The target was a DUF2845 domain-containing protein from an unclassified Pseudomonas, or possibly one domain of it: MSLIILMALTALSAQASMRCENGIASEGDSTEQVLRKCGAPASRKQTGMIEDRRVLDRRKFIGTEEWVYVPRGGMYQHLIFEGSKLVRILSHR

The starting design was a helical minibinder of 78 residues: SEEEDLEIRRQFVRRANRLVAAFLRREIGPAEAEDALEELEREYGPKIPEDILEQFRNFRNQIREVKREIERRRAARQ

The two are predicted to dock like this:
């Protein structure tokens, strides 16, 4: 097994949740829930549009956002929203 | 046809997403990004539904906010 393969696997981590002062932000949370639990992010940006896969008969596009929370122990947290729903939490140093 | 219209929308969204990503990575500045988004809208405009155009306007508003922030920082240093 190559060390290169192991390093590539640890370059970016996906997480189901992020601990905050007033609760745990989890995939499925709304923007309102995350703001209540974690407060305002250091950065909040609209990042694009994607097809809404929940609409089978008609194609619609929904916006995407990225929120960045700065480290409180060495890990940046990137929260990806589709519409108002948190769908992915990514961590990196 | 409906298939052709959907593909045109996908092309528009893909190109808009690339421009927004380039702007966010600071590969292009606000003026260049705004000009490119305007050209993209002119090219595709009549065939783009309102729900997509609304999100496109949000991108343009985001760019304008960055321009205002740059102007505020310059004014604060005087």
């Amino acid at each position: 097994m190559s060390l290169i393969i192991l390093m590539a696997l640890t370059a970016l981590s996906a997480q189901a949740s992020m601990r905050c002062e007033n609760g745990i932000a989890s995939e499925g949370d709304s923007t309102e829930q995350v703001l209540r639990k974690c407060g305002a992010p250091a950065s909040r940006k609209q990042t694009g549009m994607i097809e809404d896969r929940r609409v089978l008969d008609r194609r619609k596009f929904i916006g995407t956002e990225e929120w960045v929370y700065v480290p409180r122990g060495g890990m940046y947290q990137h929260l990806i929203f589709e519409g108002s729903k948190l769908v992915r939490i990514l961590s990196h140093r | 046809s409906e298939e052709e219209d959907l593909e045109i929308r996908r092309q528009f969204v893909r190109r808009a997403n690339r421009l927004v990503a380039a702007f966010l990575r600071r590969e292009i500045g606000p003026a260049e990004a705004e000009d490119a988004l305007e050209e993209l809208e002119r090219e595709y405009g009549p065939k783009i539904p309102e729900d997509i155009l609304e999100q496109f306007r949000n991108f343009r508003n985001q760019i304008r906010e960055v321009k205002r922030e740059i102007e505020r920082r310059r004014a604060a240093r005087q």

The site comprised the target's strand residues Arg44 to Met49, Glu51 and Phe61 to Gly63, along with loop residues Arg58 to Lys60. From the binder's first helix, Arg10 formed a salt bridge with target Glu51, Val13 rested on Met49 and Phe61, and Val20 and Leu24 met Thr47. Binder Asn17 lay against Gly48 and hydrogen-bonded to the Met49 backbone.

From the third helix, Ile52 met target Met49 and Phe61, Gln55 touched Met49, Asn58 touched Gln46, and Phe59 covered Gln46, Gly48 and Met49. Binder Gln62 lay along target Lys45 and Gln46, hydrogen-bonding to the latter's backbone.

Every structure and outcome here came from computer prediction, and none was measured at the bench. Each step mutated the best binder so far, called the parent, and was judged against it.

The first step, p.Gln62Leu, was predicted to diminish binding sharply. The variant could not be placed reliably on the target, so its contacts were unknown. Leucine has no amide with which to hydrogen-bond to the target's Gln46 backbone, and that loss may have unsettled the starting interface.

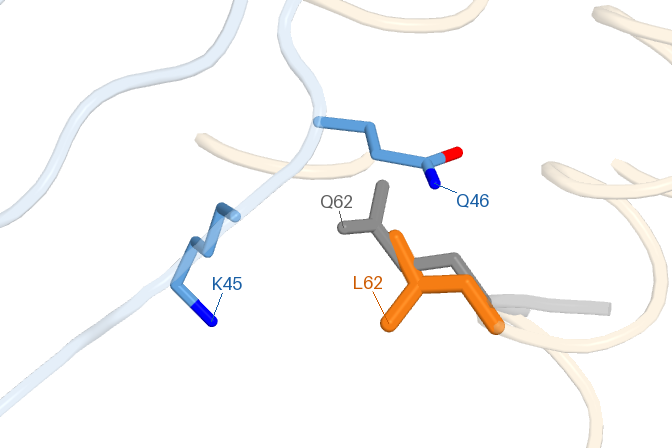
Binder p.Gln62Leu, laid onto the parent's pose beside target Lys45 and Gln46, with the old side chain gray, the new one orange and target residues blue. Dashes in these pictures mark polar contacts in a single prediction; the text goes by what most predictions agree on, which may be fewer bonds.

The second step paired p.Arg10Lys with p.Phe59Tyr and ranked far worse, leaving no dependable model of the complex. Lysine kept the charge that suited target Glu51, but with less reach and fewer hydrogen-bond donors than arginine. Tyrosine added a hydroxyl to a ring lying against target Gly48 and Met49. Either could have been responsible.

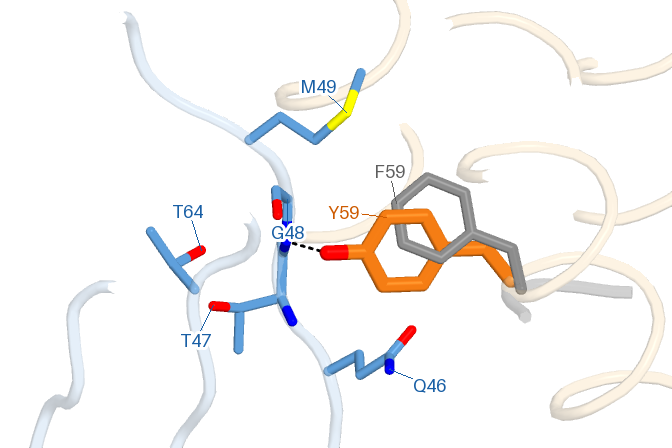
Binder p.Phe59Tyr with target Gln46, Thr47, Gly48, Met49 and Thr64.

Next came p.Val13Ile with p.Gln62Met, which underperformed badly in silico. Isoleucine added bulk where valine had met target Met49 and Phe61, while methionine gave up the hydrogen bond to target Gln46. With the binder's placement uncertain, neither crowding nor the missing bond could be singled out.

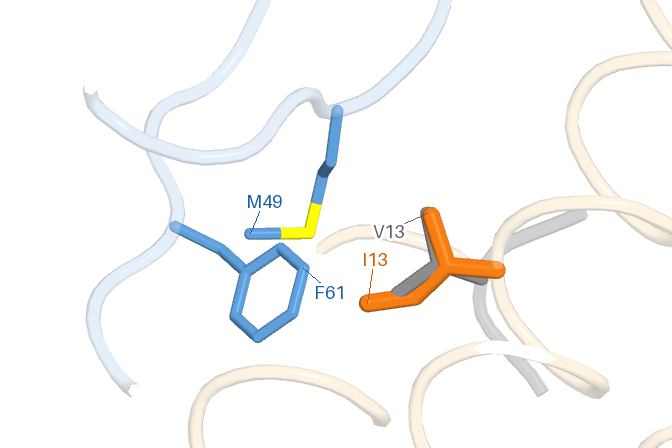
Binder p.Val13Ile with target Met49 and Phe61.

In step four, p.Arg10Trp and p.Asn58Leu were expected to hurt severely. Again no trustworthy arrangement emerged. Tryptophan could not supply a positive partner for target Glu51, and leucine put a greasy side chain beside the polar target Gln46, but their effects were inseparable.

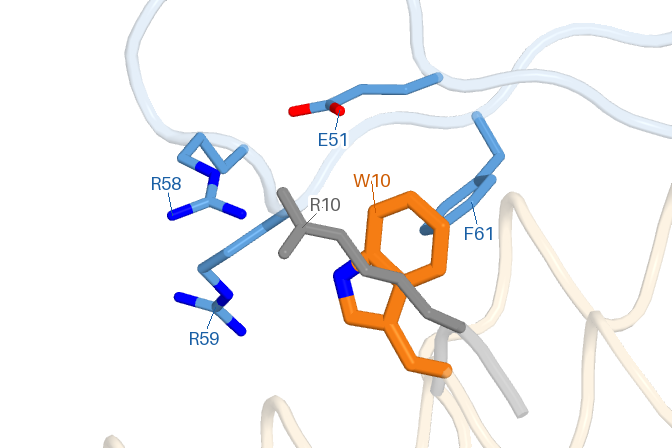
Binder p.Arg10Trp with target Glu51, Arg58, Arg59 and Phe61.

With p.Arg10Glu alone, predicted binding was greatly reduced. The complex was too uncertain to inspect, but reversing the charge presumably turned attraction to target Glu51 into repulsion. This step showed that position 10 mattered in its own right.

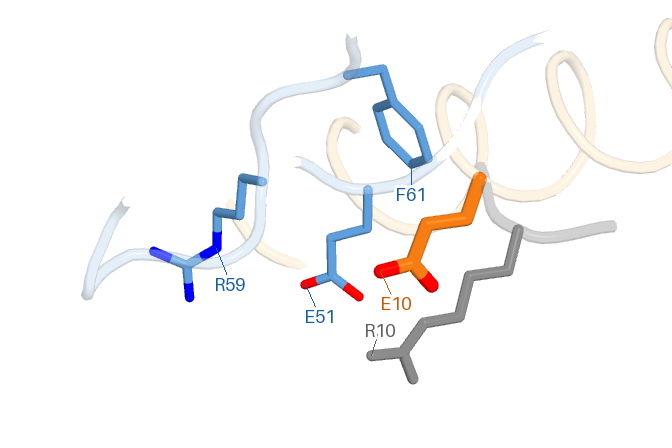
Binder p.Arg10Glu with target Glu51, Arg59 and Phe61.

Step six, p.Leu6Ala with p.Val20Ala, ranked worse. Position 6 lost its faint contact with target Glu51, and Ala20 only grazed the target's Thr47, on which valine had rested. Elsewhere, binder Arg10 lost its salt bridge and binder Phe59 left target Gly48 and Met49. Trimming these side chains seemed to loosen the wider interface, and the starting design remained the parent.

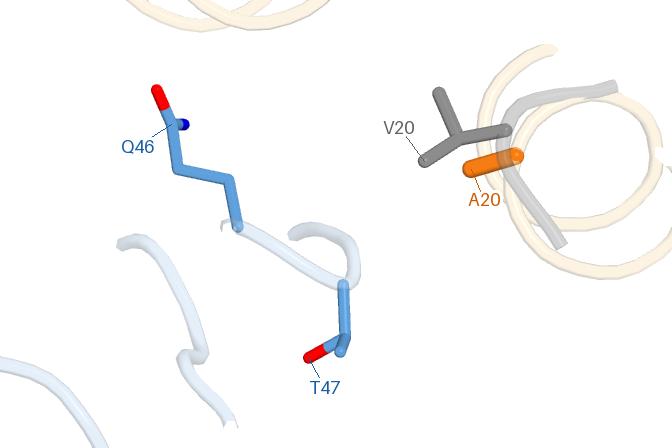
Binder p.Val20Ala with target Gln46 and Thr47.

The combination of p.Gln55Met and p.Gln62Leu was predicted to diminish binding heavily, and gave no credible docked structure. Methionine was a chemically reasonable neighbor for target Met49, but Leu62 had already produced such an outcome alone, so little could be learned about position 55.

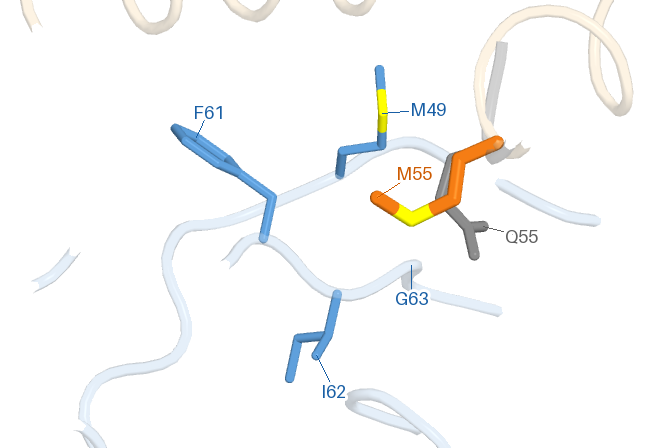
Binder p.Gln55Met with target Met49, Phe61, Ile62 and Gly63.

Step eight introduced p.Glu27Arg and p.Val66Glu, and outperformed the parent in silico. Neither position, one in a loop and the other in the third helix, held a lasting target contact before or after. A salt bridge did appear between binder Glu2 and target Arg59, but local contacts left the gain unexplained. Both mutations were carried forward.

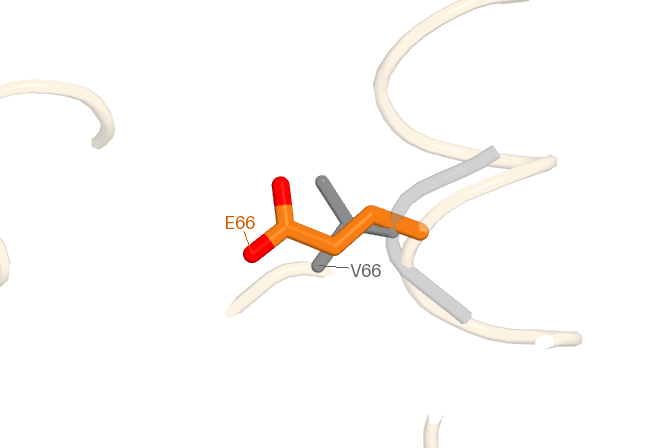
Binder p.Val66Glu, with the old binder laid onto the new pose and no target residue near enough to draw.

After p.Glu2Gln and p.Gln55Lys, predicted binding was essentially unchanged. Binder Gln2 traded the salt bridge with target Arg59 for a hydrogen bond, while Lys55 kept the contact with target Met49 and also reached target Ile62, probably through its long hydrocarbon stem. The effects may have been small or may have cancelled, and neither mutation was kept.

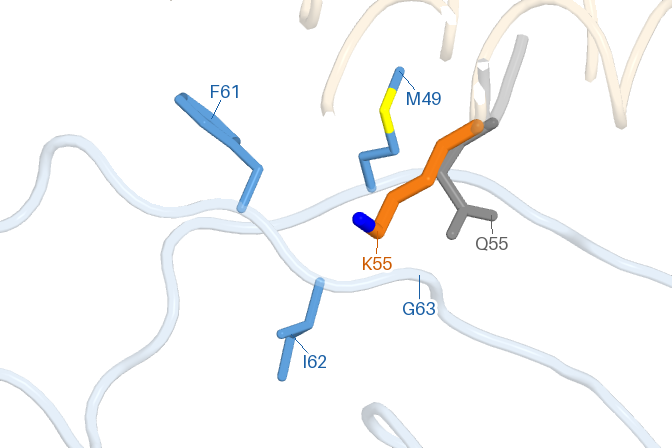
Binder p.Gln55Lys with target Met49, Phe61, Ile62 and Gly63.

Step ten, p.Arg9Leu, was predicted to boost binding. Binder Arg9 had touched target Phe61 but brought its positive charge close to target Arg59. Leucine nestled against both, probably removing repulsion while keeping a nonpolar surface for the aromatic ring. The gain came even though binder Glu2 lost its salt bridge, and this variant became the parent.

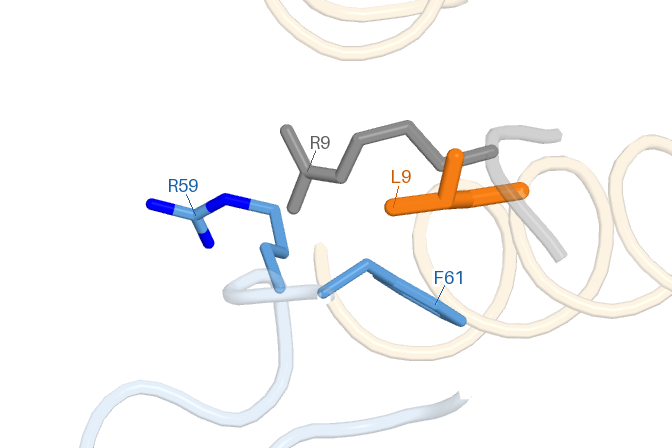
Binder p.Arg9Leu with target Arg59 and Phe61.

On that parent, p.Gln62Leu ranked worse. This time the contacts could be read: leucine lost target Lys45 and the backbone hydrogen bond, and merely brushed target Gln46. A branched, nonpolar side chain appeared to fit this polar stretch of strand poorly.

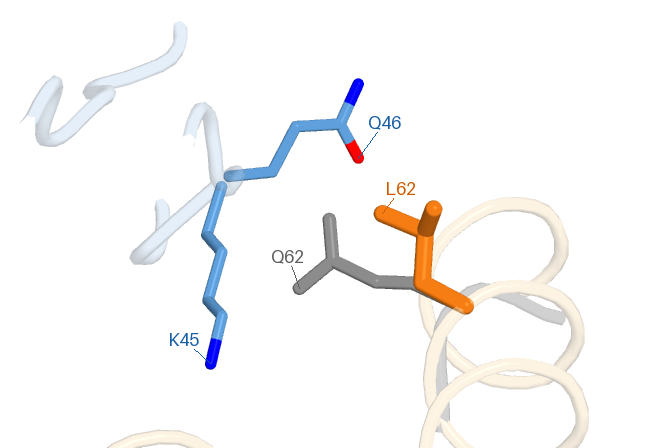
Binder p.Gln62Leu with target Lys45 and Gln46.

Predicted binding was improved in step twelve by p.Gln55Met together with p.Glu65Arg. Where glutamine had touched target Met49, methionine spread across target Met49, Phe61 and Ile62, although binder Phe56 lost its own contact with that Met49. A flexible, nonpolar side chain on a hydrophobic patch was the natural explanation. Position 65 had no persistent target contact in either form, but a contribution from its charge could not be excluded. Both mutations joined the parent.

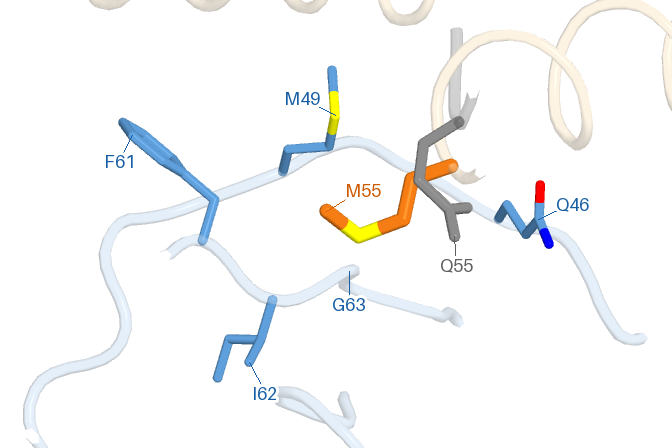
Binder p.Gln55Met with target Gln46, Met49, Phe61, Ile62 and Gly63.

The mutation p.Glu66Asp ranked about level with the parent. By now binder Glu66 had formed a salt bridge with target Lys45, and the shorter aspartate preserved it, while binder Leu24 also came into contact with that lysine. Either acid seemed to serve, and glutamate stayed.

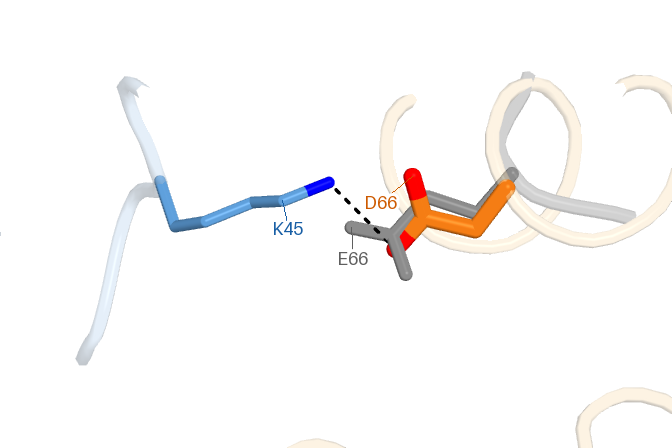
Binder p.Glu66Asp with target Lys45.

Step fourteen, p.Phe59Tyr with p.Gln62Phe, was expected to hurt. Binder Phe59 only skimmed target Gln46 in this parent, whereas tyrosine lay across target Gln46, Gly48 and Met49 and hydrogen-bonded to the backbone of the latter two. Binder Phe62, however, kept target Lys45 while losing Gln46 and its hydrogen bond. The loss at position 62 may have outweighed the new bonds, though tyrosine was never tested alone.

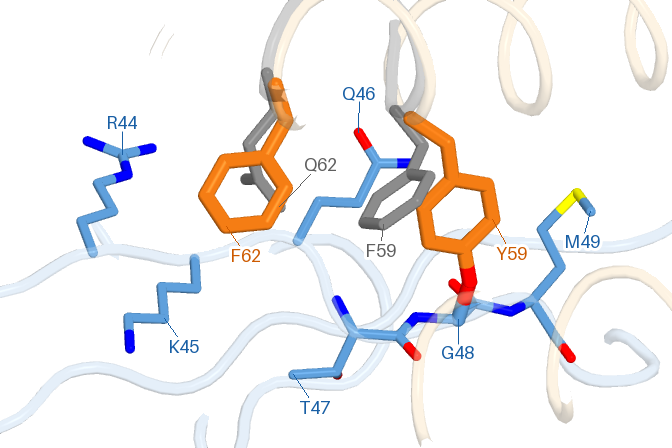
Binder p.Phe59Tyr and p.Gln62Phe with target Arg44, Lys45, Gln46, Thr47, Gly48 and Met49.

The pair p.Asp51Glu and p.Gln62Trp underperformed by a wide margin in silico. Either acid at binder position 51 formed a salt bridge with target Lys60. Tryptophan still lay against target Lys45 and Gln46, and binder Leu24 gained contact with that lysine, but the backbone hydrogen bond was gone. The bulky ring was the likelier culprit, although the contacts hardly explained so large a drop.

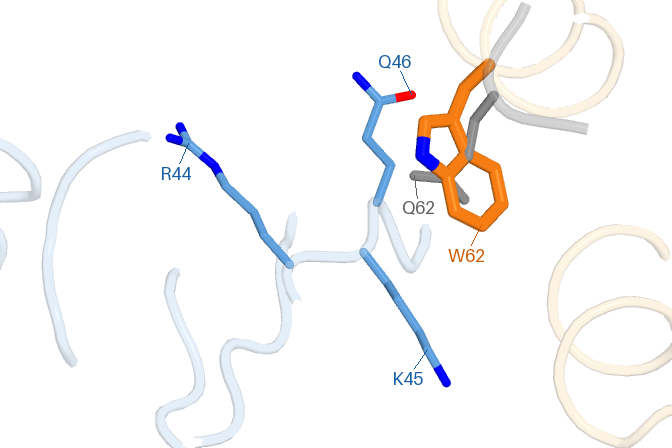
Binder p.Gln62Trp with target Arg44, Lys45 and Gln46.

Predicted binding was reduced in step sixteen, which combined p.Leu24Val and p.Gln62Lys. The shorter Val24 left target Thr47 and touched target Lys45 instead. Binder Lys62 kept target Gln46 but lost the hydrogen bond and the contact with target Lys45, whose positive charge may have repelled it. Either mutation could have contributed.

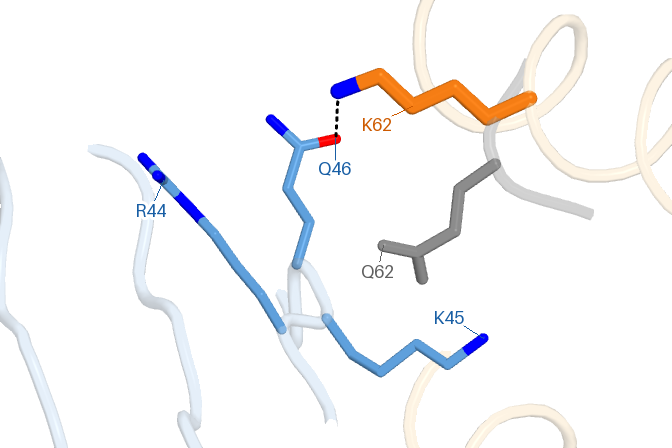
Binder p.Gln62Lys with target Arg44, Lys45 and Gln46.

With p.Asn58Leu and p.Gln62Met, predicted binding stayed about the same. Binder position 58 had only a glancing contact with target Gln46 before and after. Methionine rested on that glutamine but gave up target Lys45 and the hydrogen bond, so the bond was not indispensable in this setting. Perhaps an unbranched, uncharged side chain fitted well enough, or Leu58 compensated. The parent was retained.

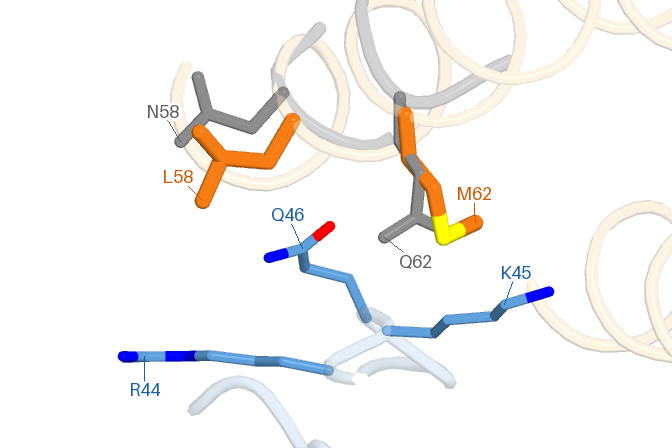
Binder p.Gln62Met and p.Asn58Leu with target Arg44, Lys45 and Gln46.

The best design overall was the one from step twelve, carrying p.Arg9Leu, p.Glu27Arg, p.Gln55Met, p.Glu65Arg and p.Val66Glu. It ranked far better than the start, and its interface was predicted with confidence.

Its sequence was: SEEEDLEILRQFVRRANRLVAAFLRRRIGPAEAEDALEELEREYGPKIPEDILEMFRNFRNQIRREKREIERRRAARQ

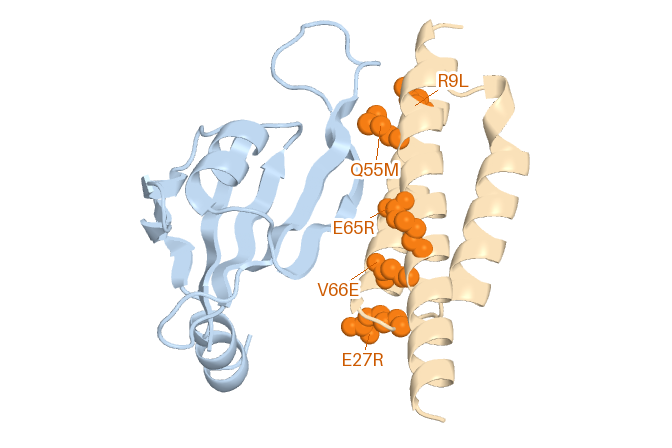
The final complex, with the target pale blue, the binder pale orange and side chains that differ from the start shown as orange spheres.

So what did this target want from a binder? The predictions favored nonpolar cover for its Met49, Phe61 and Ile62, supplied collectively by binder Leu9, Val13, Ile52 and Met55. The clearest evidence was at position 9, where leucine beat an arginine that had sat near target Arg59. Along the target's strand, the best design kept Asn17 bonded to the Met49 backbone, a contact never tested by mutation, and Val20 and Leu24 against Thr47. Binder Leu6 lay against target Arg58, and both variants that shortened side chains among positions 6, 20 and 24 ranked worse.

Around that patch, the predictions favored complementary charges: binder Arg10 for target Glu51, even with target Arg58 nearby, an acid at binder position 51 for target Lys60, and either acid at position 66 for target Lys45. At binder position 62 they favored glutamine, reaching the target's Gln46 backbone, with methionine tolerated only in the improved parent alongside Leu58. They argued against an acid at position 10, a positive charge at position 9 and leucine at position 62, and, less directly, against lysine or an aromatic ring at that same position 62.